The nanobody covers a mixed surface on its target, a DUF4123 domain-containing protein from Marinobacter. Strands and loops supply charged and aromatic residues, and nearby helices add a greasy patch. No molecule described here was made or tested in a laboratory; the structures and the binding effects alike are computed predictions.

Target sequence: MMPKLNSKTVFVIIEGHPKRPILPVLYDLESQPHWRYLFADTEWGPYQSESPLLIQTDAGSPFLQRVMDDMQSPNGWLGLILESTEDFDTVLSWAQQRLTVALAPPRTGLLRYYDPLIWHALCTAGGRIGETIQHGHYWLDDGDAGCWHTSAKPEPVAEPATSGLSPEQYQALASLASRTNSGQVTS

Starting nanobody: QVQLQESGGGLVQAGGSLRLSCTVSGRTLGNHAFGWFRQAAGKGREFVAAMITRDDRTYHTDSVKGRFTISKDSAKNTMYLQMNSLKPEDTAVYYCAHSDSPLVFFKAGSYDNWGQGTQVTVSS

Co-folded model of the target and the binder:
């Protein structure tokens, strides 16, 4: 069952795969694509080729339908569908500011909060109510039938001003199982 | 105590290939941060590649992208760095690094545990 979208415009954060590139699909389906590399102008900029994209699109667009279909597919795009009343630059800033987690100094790391497994763990373990994002929708398939989940007014990072996770959030991430399909992990 | 043991280094001609291995003891690969770093003579440790062993998402520095691939074999509790199209500039001691953290780390200071290093020498 597809998520119900209350907003006319939505924002998508998605990671591509070399065999499932996003930009060719976006430019095929949108006449005026509106997107940015999430890592651009952040400390993660040197790794831009690995960056997810932030994409603005309409709730009824063929592109959004393709995103939702792909997210449900095996080995499909990983990401989030975000509803916000803010403009693109505000959502981009929000998304970029949550890419870094600061642990006990001097440690910093990349937080891939846009992975549905990580997002779910953060939001359920110690996420907070925020103001920028009204709803975050994501597909999660944990070995049963997959389903759409919705986070209401999510703030996935417990202390975003200091890039801090709560102890509960850190433990939830540390406890995530290895990704497997009913059997084999290969890499 | 986590211990990391690198192997697979050696002398190779430019254009050749090597595969480095990093066998982990004291921990299963699980949901942990792993990275490969290298240190050329007279330089600091440089980031090469990273992953979290929970999934197959990997990160590589630009100078090795398309030539080097980090990977894992969870059954053997081993991490790999496949190095193809080697250049003299790749000559360095290569280190694997680990942290019990579920985050991706790109800086040497973020890793807790280090192997002894293995020398890779690429002749022209």
């Amino acid at each position: 069952m597809m998520p119900k979208l209350n907003s006319k415009t939505v924002f998508v954060i998605i990671e591509g795969h070399p065999k499932r590139p996003i930009l060719p699909v976006l430019y095929d389906l949108e006449s005026q694509p509106h997107w940015r590399y999430l890592f651009a102008d952040t400390e993660w900029g040197p790794y831009q080729s690995e960056s997810p994209l932030l994409i603005q699109t309409d709730a009824g667009s063929p592109f959004l339908q393709r995103v939702m279909d792909d997210m449900q597919s095996p080995n499909g795009w990983l990401g989030l569908i975000l509803e916000s009343t803010e403009d693109f630059d505000t959502v981009l800033s929000w998304a970029q500011q949550r890419l870094t987690v600061a642990l006990a100094p001097p440690r910093t790391g990349l937080l891939r909060y846009y992975d549905p497994l990580i997002w779910h763990a953060l939001c359920t373990a110690g996420g907070r109510i925020g103001e920028t994002i009204q709803h975050g929708h994501y597909w999660l398939d944990d070995g049963d039938a997959g389903c759409w989940h919705t986070s209401a007014k999510p703030e996935p990072v417990a202390e975003p001003a200091t890039s801090g996770l709560s102890p509960e959030q850190y433990q939830a991430l540390a406890s995530l199982a290895s990704r497997t399909n009913s059997g084999q992990v290969t890499s | 105590q986590v211990q990391l043991q690198e192997s697979g280094g050696g002398l190779v001609q430019a254009g050749g290939s090597l595969r480095l291995s990093c066998t982990v003891s004291g921990r299963t690969l699980g949901n942990h941060a792993f990275g490969w770093f290298r240190q050329a003579a007279g330089k600091g440790r440089e980031f090469v590649a990273a992953m979290i062993t929970r999934d197959d998402r990997t990160y590589h520095t630009d100078s090795v992208k398309g030539r080097f691939t980090i990977s894992k074999d969870s059954a053997k509790n081993t991490m790999y760095l496949q190095m193809n199209s080697l250049k003299p500039e790749d000559t360095a001691v290569y280190y694997c690094a680990h942290s019990d953290s579920p985050l991706v780390f790109f800086k040497a200071g973020s890793y807790d545990n280090w192997g002894q290093g293995t020398q890779v020498t690429v002749s022209s």

Numbering runs sequentially along each chain and does not follow an antibody numbering scheme.

In the starting model, CDR3 lay along a target strand. Binder Val104 paired backbone to backbone with target Leu110, while binder Leu103, Phe105 and Phe106 rested on mostly greasy or aromatic target residues. CDR2 was the charged part: binder Arg54, Asp55 and Arg57 faced target Glu15, Glu50, Arg112 and Asp115, with some like charges close together. Framework residues Phe47 and Lys65 also made contact, at target Tyr47 and at target Ser49 and Glu50. This design was the first parent, the running best against which each trial was compared.

## Trial 1: Tyr59→Asn + Ser101→Asn + Phe106→Tyr + Ser110→Arg

In the parent, CDR2 Tyr59 lay against target Glu50 and Leu110 and hydrogen-bonded to target Arg112. In CDR3, Phe106 sat on target Trp44, Tyr47 and Leu110, Ser110 met target Arg107 and the backbone of Thr108, and Ser101 had no steady contact. The quadruple mutant was expected to be a much weaker binder, so the parent stayed. The model gave no trustworthy placement, so no new contacts can be read and no single mutation can be blamed. One plausible contributor is Arg110, which would have brought positive charge towards target Arg107.

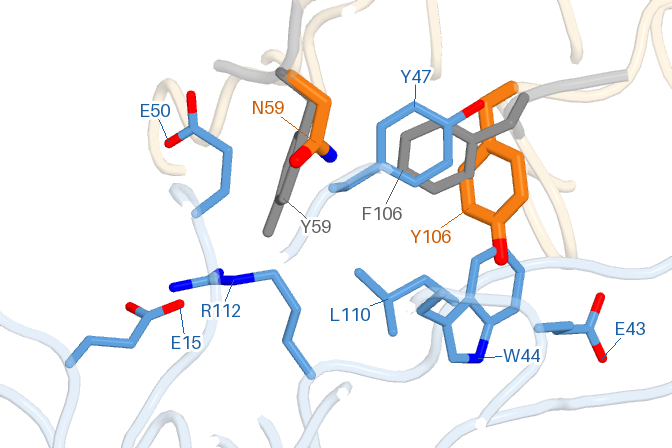
Tyr59→Asn and Phe106→Tyr near target Trp44, Tyr47, Glu50, Leu110 and Arg112, with the variant laid onto the earlier pose; old side chains are gray, new ones orange and target residues blue. Here and below, any dashes link polar atoms that lie close in one sampled model; only those that persist from model to model count as bonds in the text.

## Trial 2: Ile52→Leu

Ile52, in CDR2, had no steady target contact in the parent. Leucine is equally greasy and of the same size, differing only in where it branches. The mutant was nevertheless expected to be a weaker binder, and the parent was kept. Leu52 now lay against target Arg112, and binder Arg57 reached target Leu78, but the whole pose had shifted. The contacts do not explain the loss; the altered shape of the side chain may have disturbed the fit.

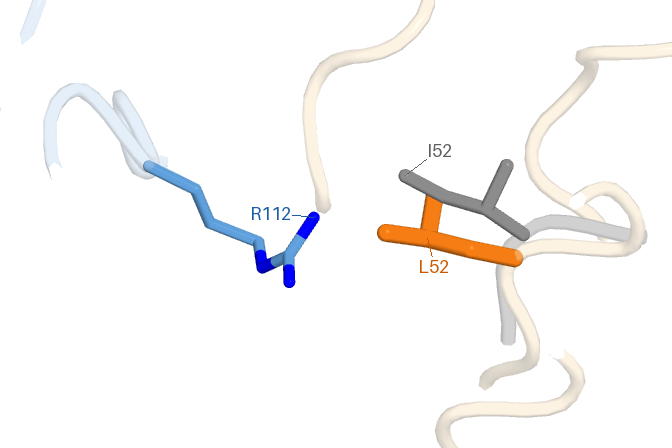
Ile52→Leu beside target Arg112, with the old binder laid onto the new pose.

## Trial 3: Ser99→Gly

CDR3 Ser99 only grazed target Arg107. Replacing it with glycine removed the side chain altogether. Binding was expected to be essentially unchanged, and the parent stayed. Gly99 made no steady contact, and binder Lys65 lost its hydrogen bond to target Ser49. The likely reason for the small effect is that Ser99 had contributed little to begin with.

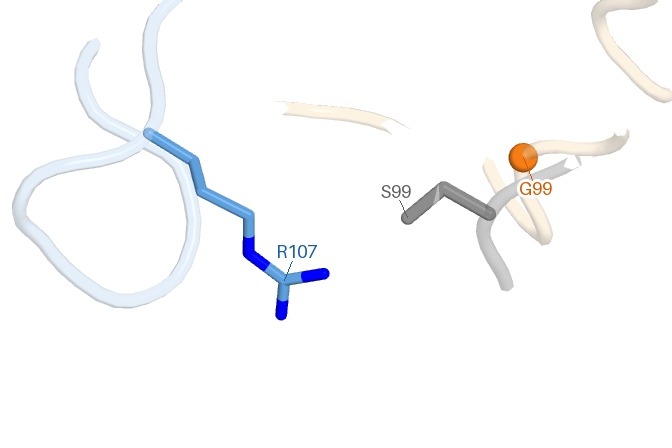
Ser99→Gly near target Arg107.

## Trial 4: Asn31→Phe + Asp55→Asn

CDR1 Asn31 brushed target Leu176. CDR2 Asp55 formed a salt bridge with target Arg112 but also sat close to the like-charged Asp115. The double mutant was expected to be a stronger binder and became the parent, carrying both mutations forward. Phe31 now covered target Leu117, Ile118 and Leu176. Asn55 gave up the salt bridge, hydrogen-bonded to target Glu15 and rested on target Leu78. Around them, binder Ile52 met target Arg112, Arg54 met Asp115 and Tyr59 met Tyr47. A greasy ring suits the patch at position 31, which probably helped, but this trial cannot divide the credit.

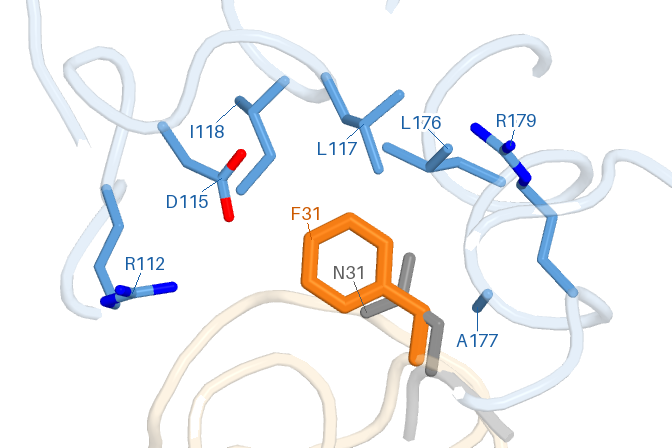
Asn31→Phe near target Leu117, Ile118 and Leu176, with the old binder laid onto the new pose.

## Trial 5: Phe31→Ser

This mutation tested position 31 alone. In the parent, Phe31 lay across target Leu117, Ile118 and Leu176; serine is small and polar. The mutant was expected to be a weaker binder, and the parent kept its phenylalanine. Ser31 had no steady target contact. The simplest inference is that losing the greasy contact cost binding, which supports a real contribution from Phe31.

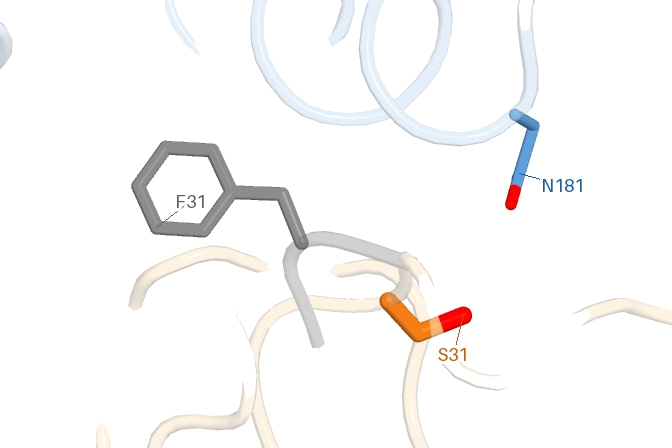
Phe31→Ser, with target Asn181 drawn and the old binder laid onto the new pose.

## Trial 6: Phe105→Tyr

CDR3 Phe105 rested on target Leu103, Thr108 and Gly109. Tyrosine keeps the ring and adds a hydroxyl group. No real change in binding was expected, so the parent stayed. Tyr105 still lay against target Thr108 and Gly109 but no longer against Leu103. Keeping an aromatic ring here probably preserved most of what mattered.

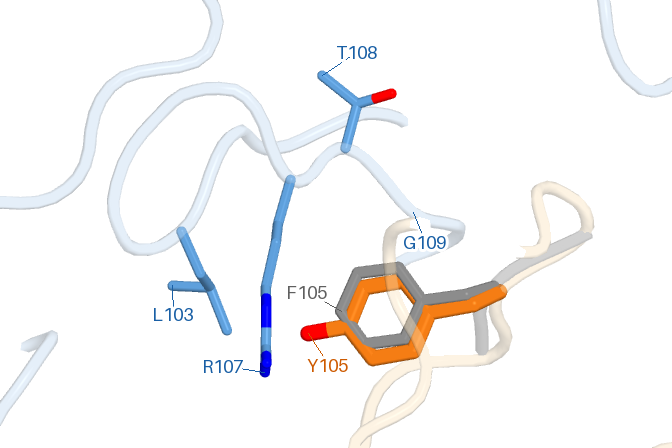
Phe105→Tyr near target Leu103, Arg107, Thr108 and Gly109.

## Trial 7: Gly30→Thr + Phe105→Met

CDR1 Gly30 skimmed target Arg179, Thr180 and Asn181, while Phe105 held the same contacts as before. The pair was expected to be a weaker binder, and neither mutation was carried forward. Thr30 added only a light touch on target Ala177. Met105 kept just a loose hold on target Thr108 and Gly109, and binder Lys65 lost a hydrogen bond to the backbone of target Pro46. Losing the aromatic ring is a likely contributor, although the mutations were not separated.

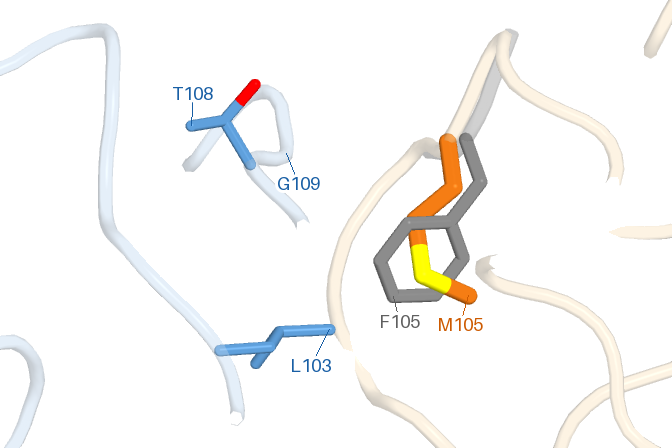
Phe105→Met near target Leu103, Thr108 and Gly109.

## Trial 8: Arg54→Tyr + Tyr59→Ile + Leu103→Arg + Phe106→Tyr

Arg54 formed a salt bridge with target Asp115 and also touched Leu117. Tyr59 lay on target Tyr47, Glu50 and Leu110. In CDR3, Leu103 met target Val101, Leu103 and Leu111, and Phe106 met Trp44, Tyr47 and Leu110. The combination was expected to be a much weaker binder, leaving the parent in place. Its modelled pose was too uncertain to show new contacts. A charged Arg103 would suit that greasy pocket poorly, but the four effects cannot be untangled.

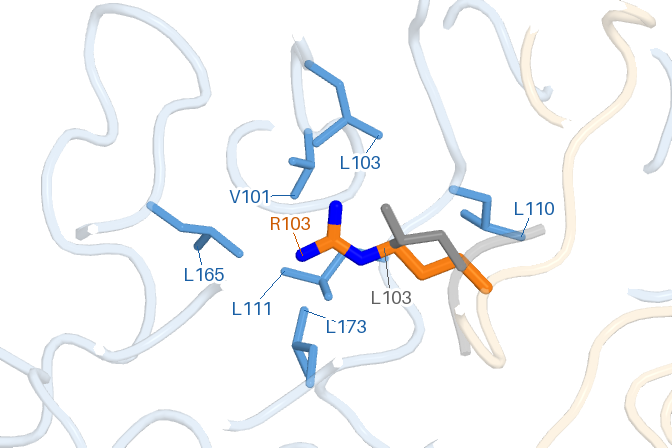
Leu103→Arg near target Val101, Leu103, Leu110, Leu111 and Leu173, with the variant laid onto the earlier pose.

## Trial 9: Ser110→Glu

Ser110, late in CDR3, made only light contact with target Arg107 and Thr108. Glutamate is longer and negatively charged. Even so, binding was expected to stay about level, and the parent was retained. Glu110 lay against target Arg107, its backbone hydrogen-bonded there, and its side chain hydrogen-bonded to Thr108. Binder Tyr59 also reached target Phe39. The cost of pulling a charged group away from water may have offset these gains.

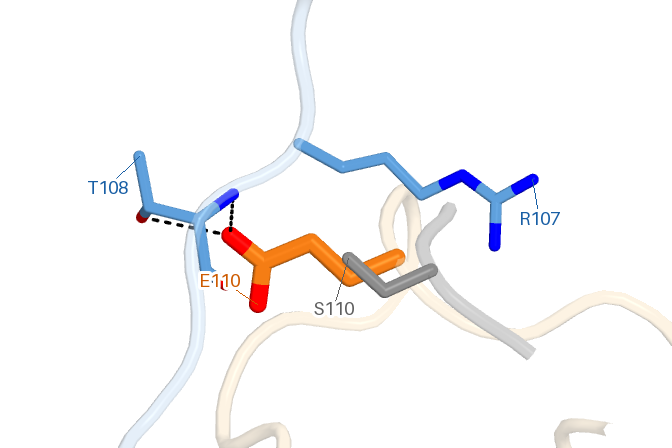
Ser110→Glu near target Arg107 and Thr108.

## Trial 10: Asp100→Asn

CDR3 Asp100 just reached target Ala177. Asparagine removes the negative charge at nearly the same size. The prediction was for binding much like the parent's, which was kept. Asn100 touched target Ala174 and Ala177, both only lightly. With so little contact before or after, a small effect is unsurprising.

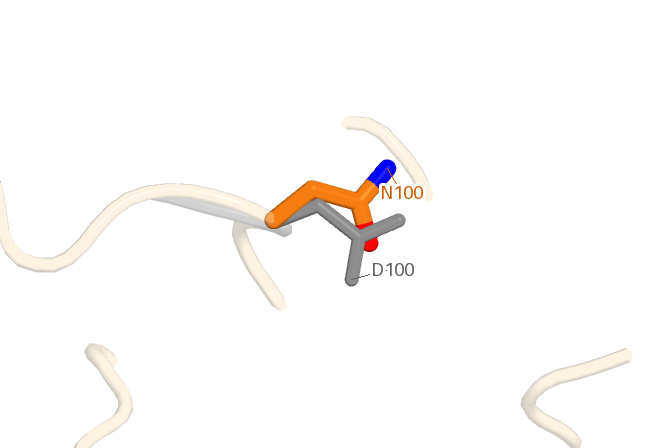
Asp100→Asn, with no target residue close enough to be drawn.

## Trial 11: Thr53→Ile + Thr58→Lys + Tyr59→Arg + Phe105→His

Of the three CDR2 residues, Thr53 had no steady contact, Thr58 brushed target Glu50, and Tyr59 lay on target Tyr47, Glu50 and Leu110. CDR3 Phe105 covered target Leu103, Thr108 and Gly109. The quadruple mutant was expected to be a much weaker binder, and the parent stood. No reliable pose emerged, so the contacts cannot assign the loss. Replacing two aromatic contact residues with more polar ones is a plausible part of it.

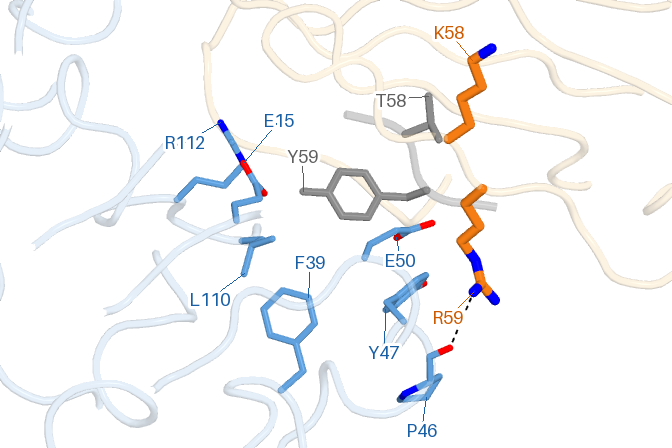
Thr58→Lys and Tyr59→Arg near target Glu15, Tyr47, Glu50, Leu110 and Arg112.

## Trial 12: Arg57→Asn + Tyr59→Phe + Leu103→Tyr + Val104→Ile

Arg57 had a salt bridge with target Glu15 and a hydrogen bond to the backbone of Gly16. Tyr59 and Leu103 held their usual contacts, and Val104 paired with the backbone of target Leu110. The combination was expected to be a weaker binder, so nothing was carried forward. Asn57 kept a hydrogen bond to Glu15, Phe59 swapped target Leu110 for Phe39, Tyr103 added Leu173, and Ile104 preserved the backbone pairing. With most contacts surviving, the loss has no clear explanation.

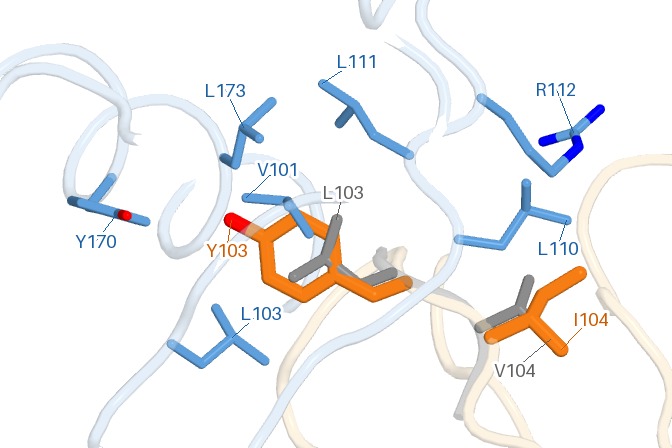
Leu103→Tyr and Val104→Ile near target Val101, Leu103, Leu110, Leu111, Arg112 and Leu173.

## Trial 13: Arg57→Ala + Pro102→Phe + Leu103→Glu + Phe106→Leu

Arg57 again bridged to target Glu15, and CDR3 Pro102 rested on target Leu173. Leu103 sat among target Val101, Leu103 and Leu111, and Phe106 on Trp44, Tyr47 and Leu110. This variant too was expected to be a weaker binder, and the parent remained. Ala57 hardly reached the target. Phe102 moved onto target Ile118 and Leu176, Glu103 touched Leu110 and Leu111, and Leu106 lost Leu110. A charged glutamate among greasy residues is a likely penalty, though not an isolated one.

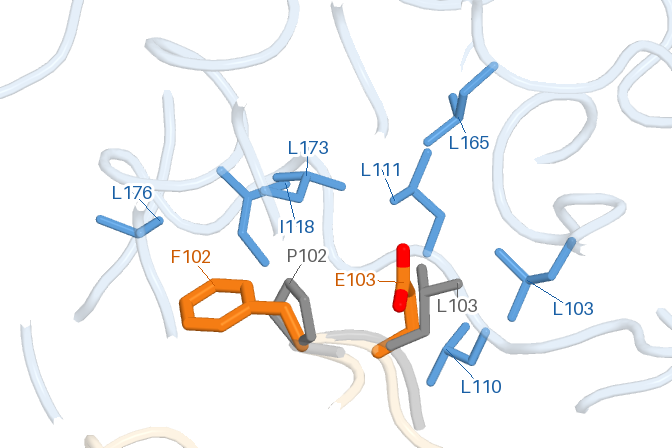
Pro102→Phe and Leu103→Glu near target Leu103, Leu110, Leu111, Ile118, Leu173 and Leu176.

## Trial 14: Ser110→Asn

Position 110 was changed again, this time to an uncharged polar residue; the parent's Ser110 still touched target Arg107 and Thr108 only lightly. The mutant was expected to match the parent closely, and the parent was kept. Asn110 lay against Arg107, its backbone hydrogen-bonded to that residue, and its side chain bonded to the backbone of Thr108. As with glutamate, the cost of taking a polar group out of water may have cancelled the gain.

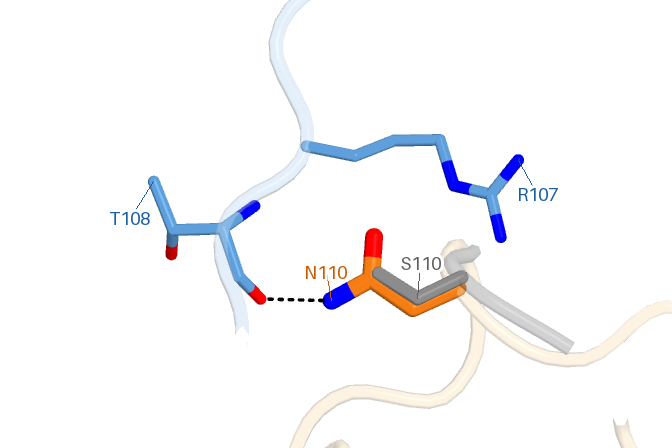
Ser110→Asn near target Arg107 and Thr108.

## Trial 15: Ile52→Thr + Tyr59→Thr

Ile52 lay against target Arg112, and Tyr59 against Tyr47, Glu50 and Leu110. Both became threonine, smaller and more polar than either. The pair was expected to be a much weaker binder, and the parent stayed. Thr52 kept its contact, but Thr59 retained only Glu50. Binder Phe31 lost target Ile118, and Asn55 lost its hydrogen bond to Glu15; a new bond from binder Thr53 to target Asp115 did not compensate. The loss of aromatic surface at position 59 probably mattered, though Ile52→Thr may have contributed.

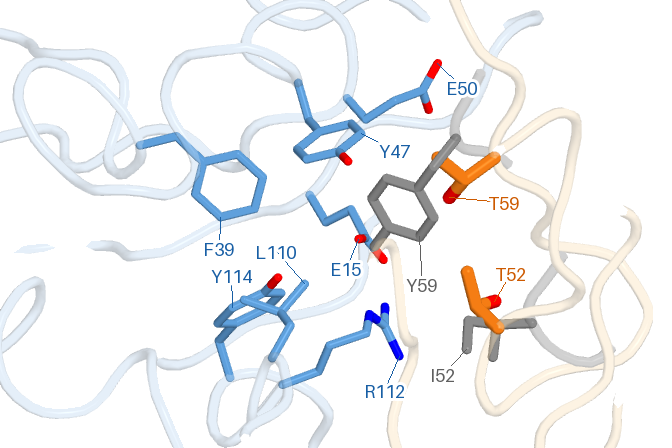
Ile52→Thr and Tyr59→Thr near target Tyr47, Glu50, Leu110 and Arg112.

## Trial 16: Ile52→Asp + Arg57→Trp

Ile52 again touched target Arg112, and Arg57 bridged to Glu15. The double mutant was expected to be a much weaker binder, so both mutations were dropped. Asp52 did form a salt bridge with Arg112, but it also sat close to the like-charged Asp115. Trp57 spread over target Glu15, Gly16, His17 and Leu78, while binder Asn55 lost its contacts with Glu15 and Leu78. Repulsion between Asp52 and Asp115 may have contributed, but the two mutations were not separated.

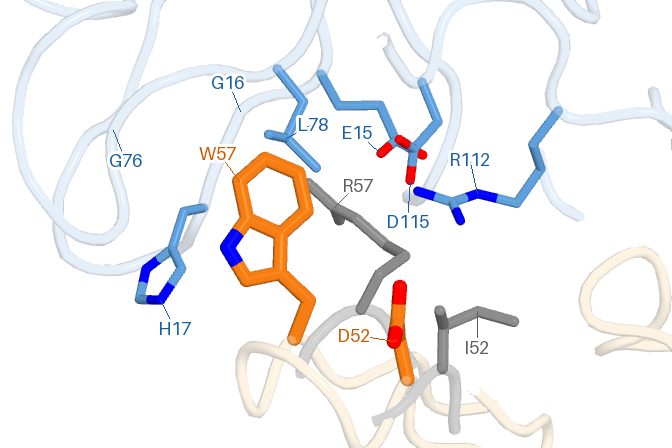
Ile52→Asp and Arg57→Trp near target Glu15, Gly16, His17, Leu78, Arg112 and Asp115.

## Trial 17: Pro102→Val

Pro102 touched only target Leu173. Valine is also compact and greasy. The single mutant was expected to be a stronger binder and became the new parent. Val102 reached target Ile118, Leu173, Leu176 and Ala177, and this wider greasy contact is the likely reason.

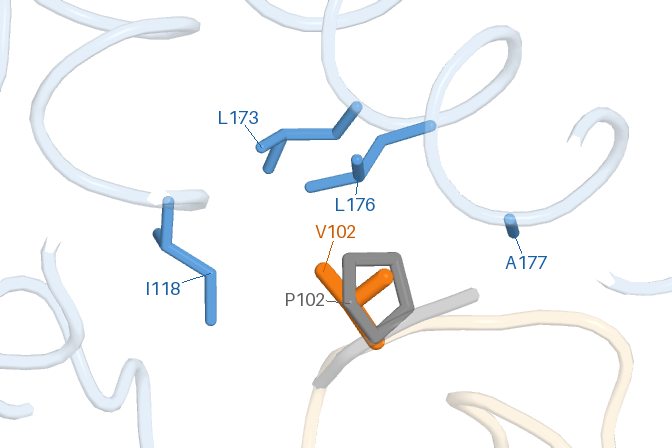
Pro102→Val near target Ile118, Leu173, Leu176 and Ala177.

## Trial 18: Thr28→Ile + Leu29→Val + Thr53→Leu + Arg57→Ile

CDR1 Thr28 hydrogen-bonded to the backbone of target Thr180, while Leu29 and CDR2 Thr53 had no steady contact. Arg57 formed salt bridges with target Glu15 and Glu50. The quadruple mutant was expected to be a stronger binder, and all four mutations entered the parent. Ile28 and Leu53 made no steady contact, Val29 grazed target Ala177 and Arg179, and Ile57 kept only its packing against Glu15. Binder Tyr59 gained target Phe39, and His60 gained hydrogen bonds to Glu50. Since several direct contacts were lost, the contacts do not clearly explain the gain, nor which mutation produced it.

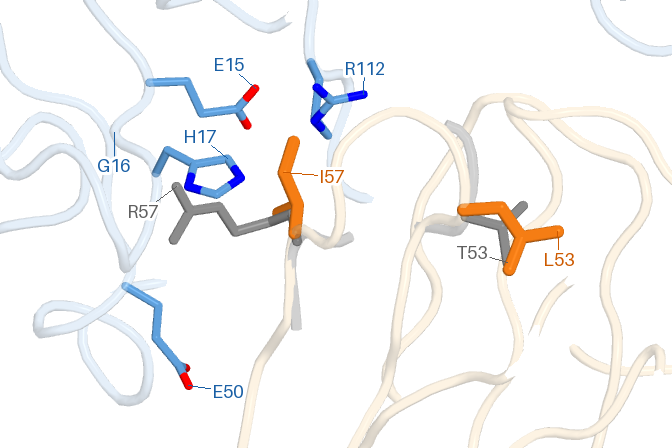
Thr53→Leu and Arg57→Ile near target Glu15, Gly16, His17, Glu50 and Arg112.

## The final design and what this target wants

The last parent was the best design overall, and it was expected to be a much stronger binder than the starting nanobody. It carried Thr28→Ile, Leu29→Val, Asn31→Phe, Thr53→Leu, Asp55→Asn, Arg57→Ile and Pro102→Val.

Final nanobody: QVQLQESGGGLVQAGGSLRLSCTVSGRIVGFHAFGWFRQAAGKGREFVAAMILRNDITYHTDSVKGRFTISKDSAKNTMYLQMNSLKPEDTAVYYCAHSDSVLVFFKAGSYDNWGQGTQVTVSS

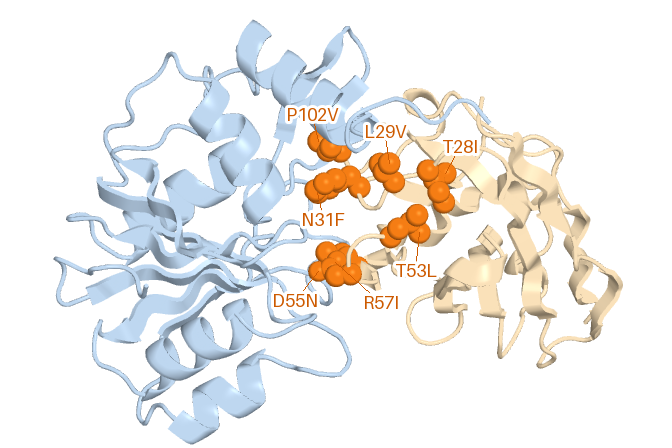
The whole final complex, with the target pale blue, the binder pale orange and the side chains that differ from the start shown as orange spheres.

The predictions favor greasy side chains against the target's helical patch. Phenylalanine at binder position 31 has the clearest support, since serine alone weakened predicted binding. Valine at 102 was favored over proline, also as a single mutation.

Along the target strand, the predictions favor keeping Leu103, Val104, Phe105 and Phe106. Position 105 accepted tyrosine, so an aromatic ring seems to be what counts there; methionine and histidine appeared only in weaker combinations. Arginine, glutamate and tyrosine at 103 also appeared only in losing combinations, so the case against them is suggestive, with charge the likelier problem.

In CDR2, retaining Ile52 is favored: even leucine was predicted to be weaker. Tyr59 is best left alone, though every mutation there came with others. Arg54, with its salt bridge to target Asp115, is also worth keeping, on similarly mixed evidence. Position 57 remains open: isoleucine belonged to a winning set, while asparagine, alanine and tryptophan belonged to losing ones. A salt bridge there therefore does not look essential.

Positions 99, 100 and 110 tolerated the single mutations tried. The last is a useful caution, because added polar contacts at 110 brought no predicted gain. What to avoid, then, is charge placed against greasy residues or near a like charge, and the assumption that more contacts must mean stronger binding.